Interviewer: The target is the HPr-rel-A system PqqD family peptide chaperone from Saprospirales.

Target sequence: MPDDPKLPSQKAPAMKLNPNIALSESGFLFHASTGDSYTVNPTGLHILQLIRQERSIQEIEETLTETYDLGELQAKEDVHDYLQYLRQLKIVIDE

Starting binder: LPPESEDESGYFDGIYRFVYRDGRIVALLDGREASEQVQRDVRAVQRRFPDYFRRLRARLIAAAQ

Here is the predicted structure of the unmutated complex.
């Protein structure tokens, strides 16, 4: 049976941290391809660490809801917005 | 500057600049030297990306002339 090609599965392309990103425990982020350096706040760092660990978007949303006392809708919106920026900056890439 | 105004999540706190001071690359945040932990992180990325930072060092030295 053909399924929607965008159906989430373990075989679908997943987002990952760009291998040219250095990320420290202090929230220091260096992008070797662009030369840009940023600081992220503790929540942003946590999300990036989950991405580096190859956690799903749903797992990241659940973490925000559970750890940072965010409503489920707010967590989905925040993760969506952050990922959009991370992709624009090429900090996160799709495989 | 990255599009901070387009980042509705608010998870970015700032952008570092690099300068050359006292024989080394130093990270600045808001015009001031970043914390010692960040300076350790900067030294670690210099070891990981030596060609980039060799070129950066040359540019920073030239700009300080």
């Amino acid at each position: 049976m053909p399924d929607d090609p965008k159906l989430p599965s373990q075989k679908a392309p997943a987002m990952k941290l760009n291998p040219n990103i250095a990320l420290s425990e202090s929230g220091f982020l260096f992008h070797a391809s662009t030369g840009d350096s940023y600081t992220v706040n503790p929540t942003g760092l946590h999300i990036l660490q989950l991405i580096r660990q190859e956690r799903s978007i749903q797992e990241i949303e659940e973490t925000l809801t559970e750890t940072y006392d965010l409503g489920e809708l707010q967590a989905k919106e925040d993760v969506h917005d952050y990922l959009q920026y991370l992709r624009q900056l090429k900090i996160v890439i799709d495989e | 500057l990255p599009p901070e105004s387009e980042d509705e999540s608010g998870y970015f706190d700032g952008i570092y600049r690099f300068v050359y001071r006292d024989g080394r690359i130093v990270a600045l945040l808001d015009g001031r030297e970043a914390s010692e932990q960040v300076q350790r992180d900067v030294r670690a990325v210099q070891r990981r990306f030596p060609d980039y930072f060799r070129r950066l060092r040359a540019r920073l030295i030239a700009a300080a002339q």

Designer: Every structure and binding effect here is a computed prediction, with no measurement behind it.

Interviewer: The first round changes the binder from D to N at position 41 and F to L at position 49. What happens?

Designer: Helix residue D41 hydrogen-bonds to target S24 and S26, while loop residue F49 rests against target F30 and A32. The variant ranks far worse than the starting design, our reference, and cannot be placed reliably. Weaker hydrogen bonds or the lost ring could be responsible.

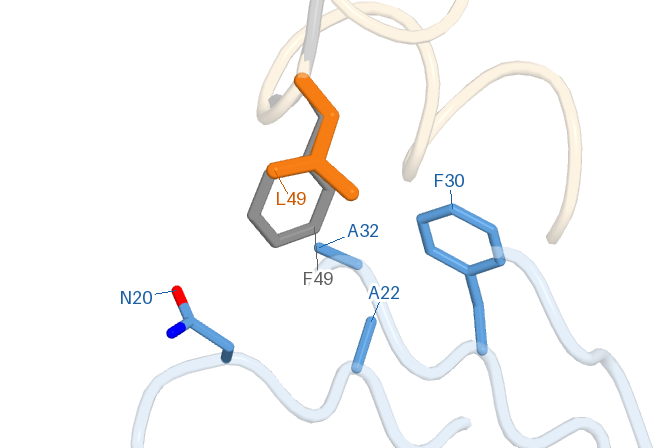
F to L at position 49, overlaid near target F30 and A32, with the old side chain gray, the new orange and target residues blue. Dashes in these pictures mark polar contacts in a single prediction; only those that persist from model to model count as bonds in the text.

Interviewer: What about Y to F at position 11 and F to L at position 12?

Designer: In the binder's long loop, Y11 touches target T43, G44, I47, D78 and Y82, and F12 nestles among target Y38, V40, Y82, L86, L89 and I91. The predicted effect is negative. F11 loses D78, and L12 reaches only target Y38, V40 and Y85, probably underfilling the hydrophobic pocket.

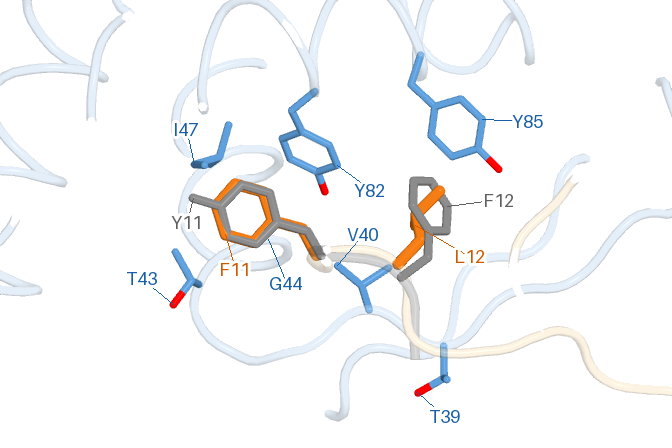
Y to F at position 11 and F to L at position 12, near target V40 and Y82.

Interviewer: And E to D at position 6, Y to F at position 11 and V to F at position 45?

Designer: E6 grazes target Y85 and Q88, Y11 reaches target D78, and helical V45 meets target F28 and F30. This ranks worse, with no dependable pose. A ring at 45 might crowd those phenylalanines.

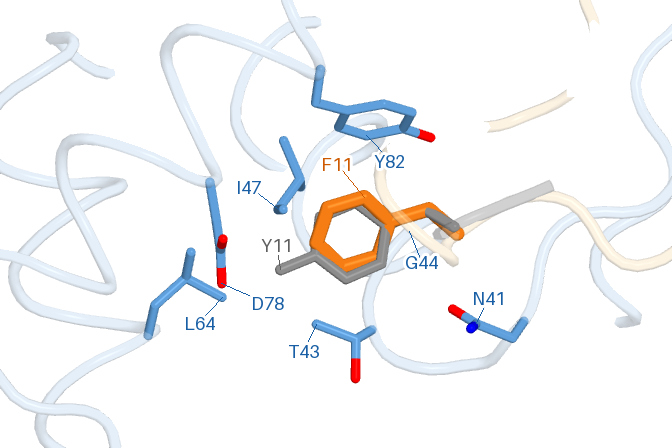
Y to F at position 11, near target D78 and Y82.

Interviewer: E to Q at position 6 with E to S at position 8?

Designer: Both loop glutamates only brush the target around Y85. The ranking is essentially unchanged, so the reference stays. Q6 has no lasting contact and S8 skims Y85, suggesting these charges matter little here.

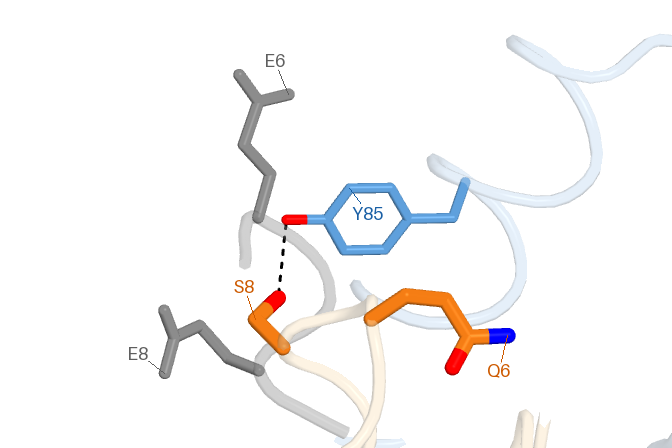
E to Q at position 6 and E to S at position 8, overlaid near target Y85.

Interviewer: D to Y at position 13 and Y to M at position 16?

Designer: These loop residues pair their backbones with target T39 and S37 respectively, and Y16 also lies against target F28 and Y38. The predicted effect is strongly negative. Placement becomes uncertain, perhaps because that pairing is disturbed.

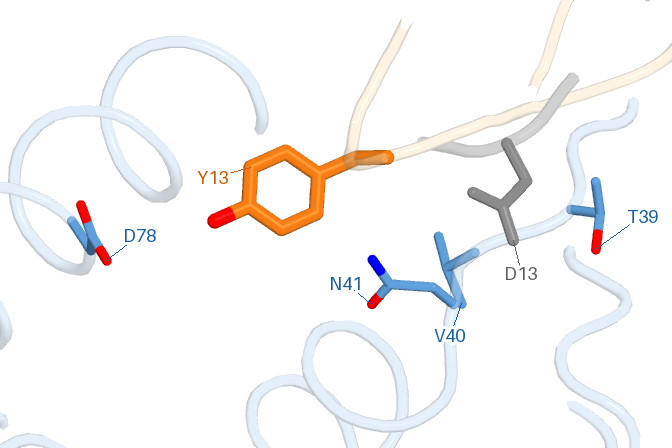
D to Y at position 13, overlaid near target T39 and N41.

Interviewer: How about F to I at position 12 and F to V at position 49?

Designer: F12 fills the pocket by target V40, and F49 covers target F30 and A32. The pair ranks far worse, without a reliable pose. Smaller, branched side chains may be unable to replace the rings.

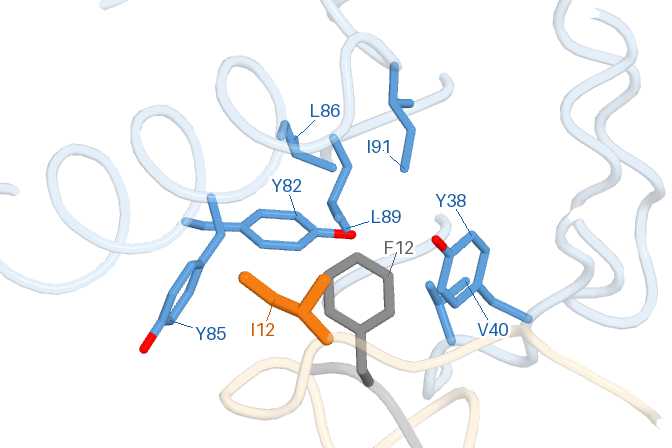
F to I at position 12, overlaid near target Y38, V40 and L86.

Interviewer: F to P at position 49 with Y to L at position 52?

Designer: Both touch target F30, and Y52, on the second helix, also meets target G35. The predicted effect is large and negative. No clear arrangement emerges; two rings are gone, and proline may distort the loop.

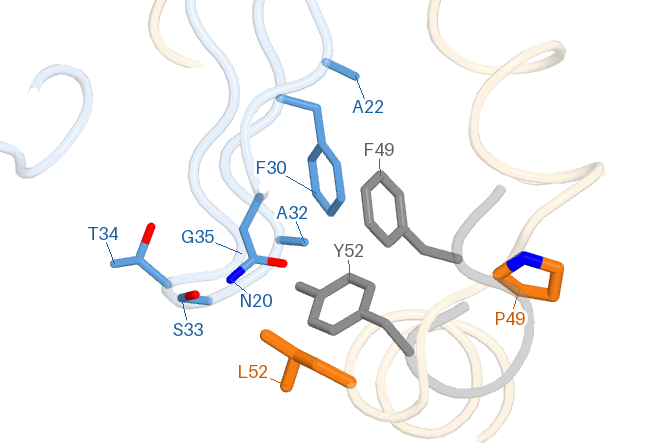
F to P at position 49 and Y to L at position 52, overlaid near target F30 and G35.

Interviewer: E to R at position 6, Q to R at position 37 and F to A at position 49?

Designer: E6 and helical Q37 skim target Y85 and S26 respectively, whereas F49 sits against target F30. This ranks far worse and leaves the pose unresolved. Losing the ring is a plausible cause, though the arginines could contribute.

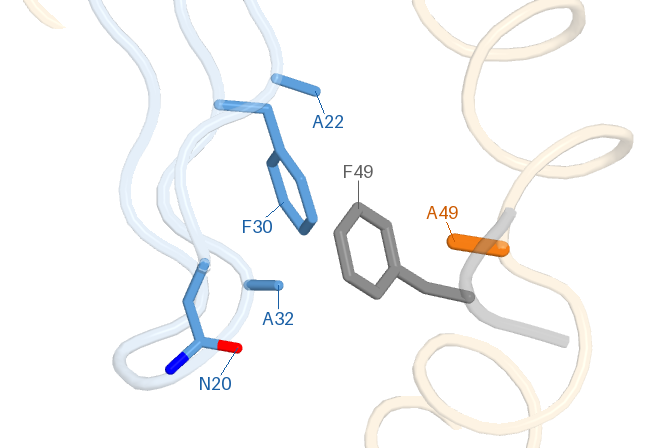
F to A at position 49, near target F30 and A32.

Interviewer: What of Y to M at position 16 and F to I at position 18?

Designer: Y16 covers target F28 and S37 through T39, while strand residue F18 meets target F30 and S37. The predicted effect is sharply negative, with no trustworthy placement. Flat rings may suit these target strands better.

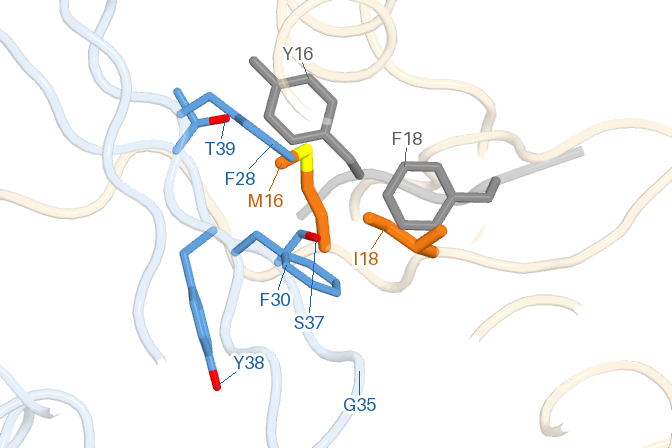
Y to M at position 16 and F to I at position 18, near target F28, F30 and S37.

Interviewer: G to Y at position 14 and Y to G at position 52?

Designer: Loop residue G14 bonds to the backbone of target T39, and Y52 leans on target F30 and G35. The variant ranks worse. Y14 keeps the bond and adds packing against T39, but G52 merely brushes target A32, a loss that probably outweighs the gain.

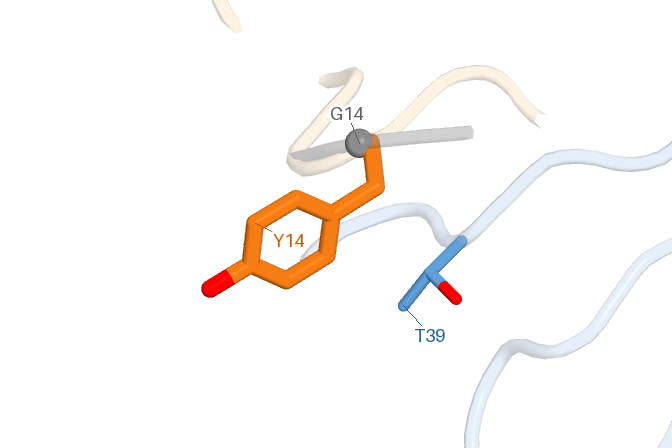
G to Y at position 14, beside target T39.

Interviewer: F to P at position 12, D to E at position 13 and Y to F at position 16?

Designer: F12 occupies the pocket, while D13 and Y16 pair with target T39 and S37. Together the mutations rank far worse. The pose is uncertain, but proline could both vacate the pocket and bend the pairing segment.

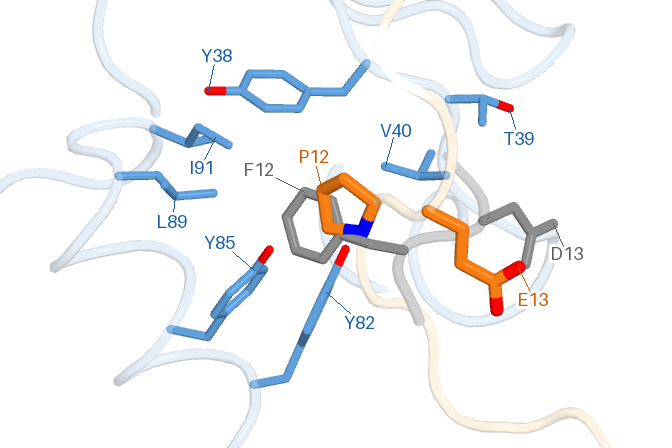
F to P at position 12 and D to E at position 13, near target T39 and V40.

Interviewer: S to T at position 5, F to A at position 12 and F to Y at position 53?

Designer: Loop residue S5 has no stable contact, F12 sits in the pocket, and helical F53 touches target F30. The predicted effect is negative, with no settled pose. An emptied pocket or a poorly accommodated hydroxyl at 53 might explain it.

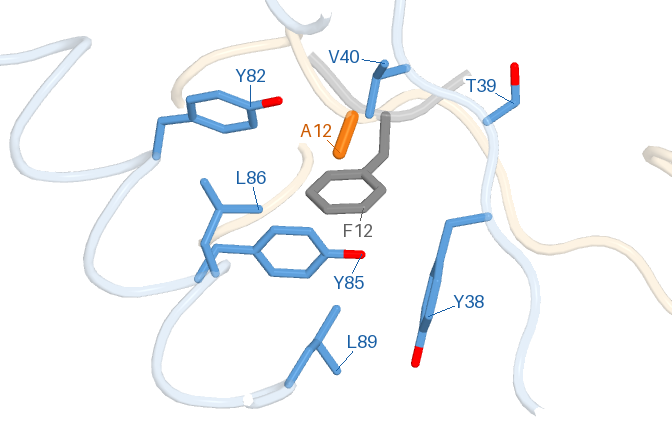
F to A at position 12, near target Y38, V40 and L86.

Interviewer: P to L at position 2 and Y to K at position 11?

Designer: P2, near the binder's tip, makes no persistent contact, and Y11 lies against target helices, beside D78. This ranks better and becomes the reference. K11 keeps the backbone bond to target N41 and forms a salt bridge with D78, while L2 grazes target Y85, Q88 and L89. Charge pairing may help, though neither mutation is isolated.

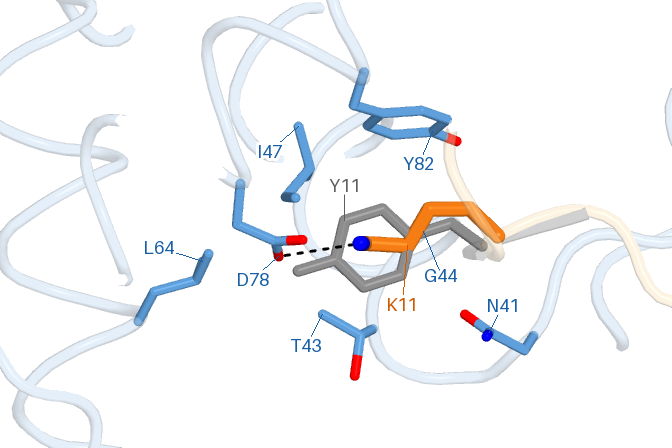
Y to K at position 11, near target N41 and D78.

Interviewer: S to T at position 9 and I to P at position 15?

Designer: In the long loop, S9 touches target Y82 and Y85, and I15 touches target Y38. The predicted effect is positive, so both carry forward. The pose shifts: T9 meets target T43 and hydrogen-bonds to D78, binder E8 gains a backbone bond to target N41, and K11 loses its salt bridge. P15 still touches Y38 and may stiffen the loop.

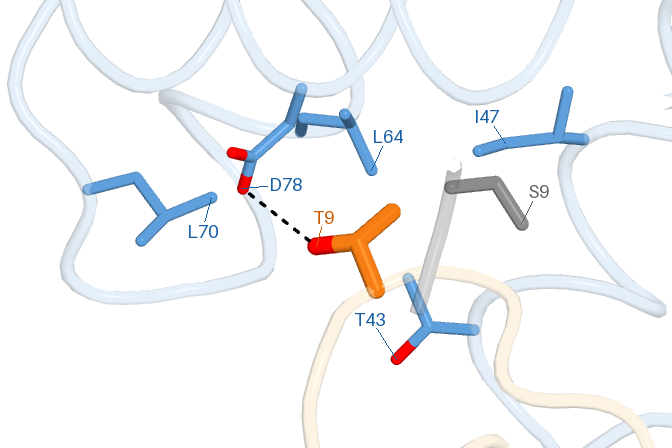
S to T at position 9, overlaid near target T43 and D78.

Interviewer: A to V at position 27, V to I at position 38 and V to I at position 45?

Designer: Strand residue A27 lacks steady contact. On the first helix, V38 now just brushes target F28 and T39, and V45 meets target F28 and F30. The trio ranks better and becomes the reference. V27 grazes F28, I38 settles against F28 and T39, and I45 adds target A22. Slightly larger hydrophobic groups probably fill gaps.

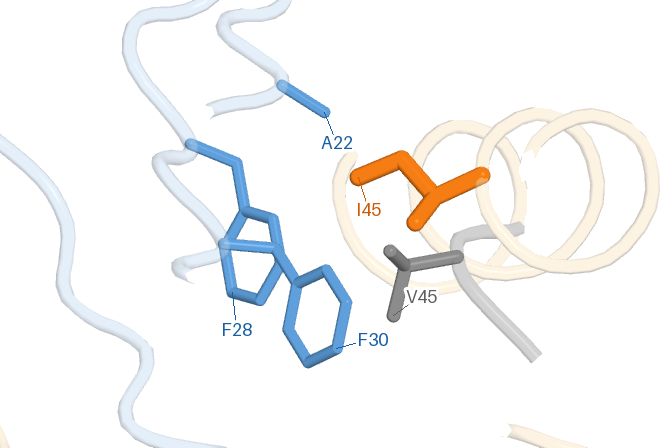
V to I at position 45, near target A22, F28 and F30.

Interviewer: E to L at position 8 and F to Q at position 53?

Designer: E8 has its backbone bond to target N41, and F53 adjoins target F30. This ranks far worse than the reference, with no credible pose. Polar glutamine may weaken the aromatic cluster, although leucine could also unsettle the loop.

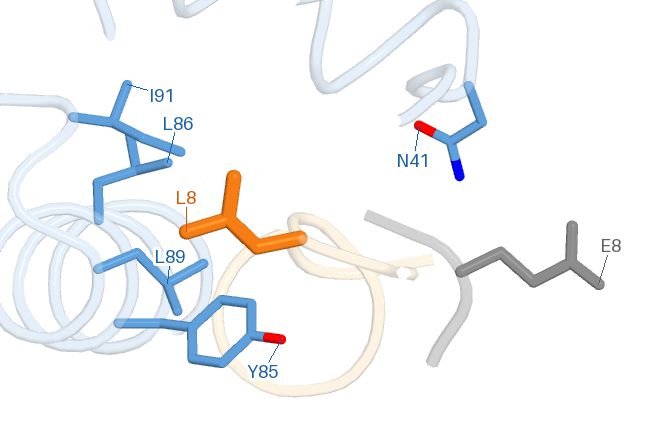
E to L at position 8, overlaid near target N41 and Y85.

Interviewer: P to A at position 15 and F to I at position 49?

Designer: P15 lightly touches target S37 and Y38, while F49 contacts target N20, F30 and A32. A strongly negative effect is predicted, and placement is unclear. Every round replacing F49 ranks far worse, implicating its ring, though always alongside other mutations.

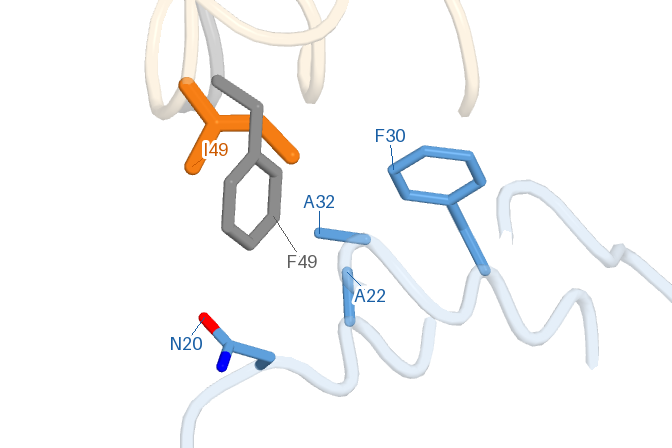
F to I at position 49, overlaid near target N20, F30 and A32.

Interviewer: E to Y at position 4 and T to R at position 9?

Designer: Loop residue E4 has no regular partner, while T9 touches target T43 and bonds to D78. The result ranks far worse. Y4 reaches target T43, Y68 and L70, and R9 forms a salt bridge with target D81. These gains apparently cannot offset losing T9's bond and binder G10's backbone bond to target Y82.

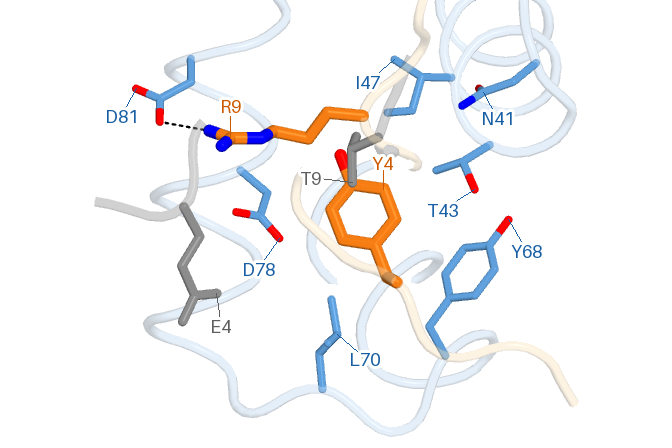
E to Y at position 4 and T to R at position 9, near target T43, D78 and D81.

Interviewer: Which design comes out best overall?

Designer: The one carrying L2, T9, K11, P15, V27, I38 and I45. It ranks far better than the start, with a confidently predicted interface.

Final binder: LLPESEDETGKFDGPYRFVYRDGRIVVLLDGREASEQIQRDVRAIQRRFPDYFRRLRARLIAAAQ

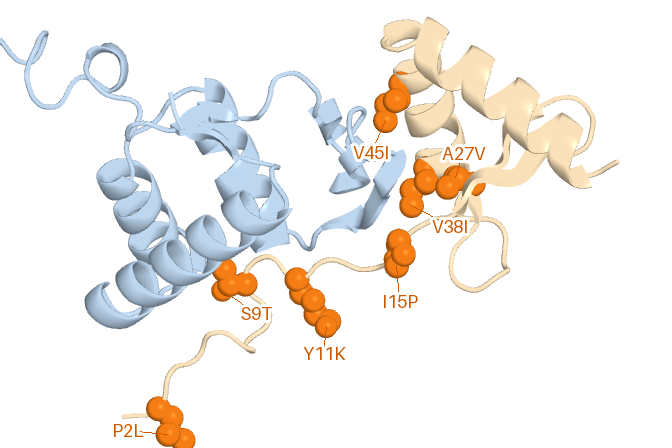
The final complex, with the target pale blue, the binder pale orange and changed side chains as orange spheres.

Interviewer: So what does this target want from a binder?

Designer: The predictions favor a loop whose backbone pairs with target S37, T39 and N41, with phenylalanine at binder position 12 filling the hydrophobic pocket and tyrosine at 16 covering target F28. They also favor a small hydroxyl side chain at 9 for target D78, aspartate at 41 for target S24 and S26, isoleucines at 38 and 45 against target F28, and aromatics at 18, 49, 52 and 53 around target F30.

Because the mutations come in groups, individual preferences remain inferences. Still, the predictions argue against removing those rings, especially at 12 and 49, putting a bulky ring at 45, or trading the loop's hydrogen bonds for new contacts elsewhere.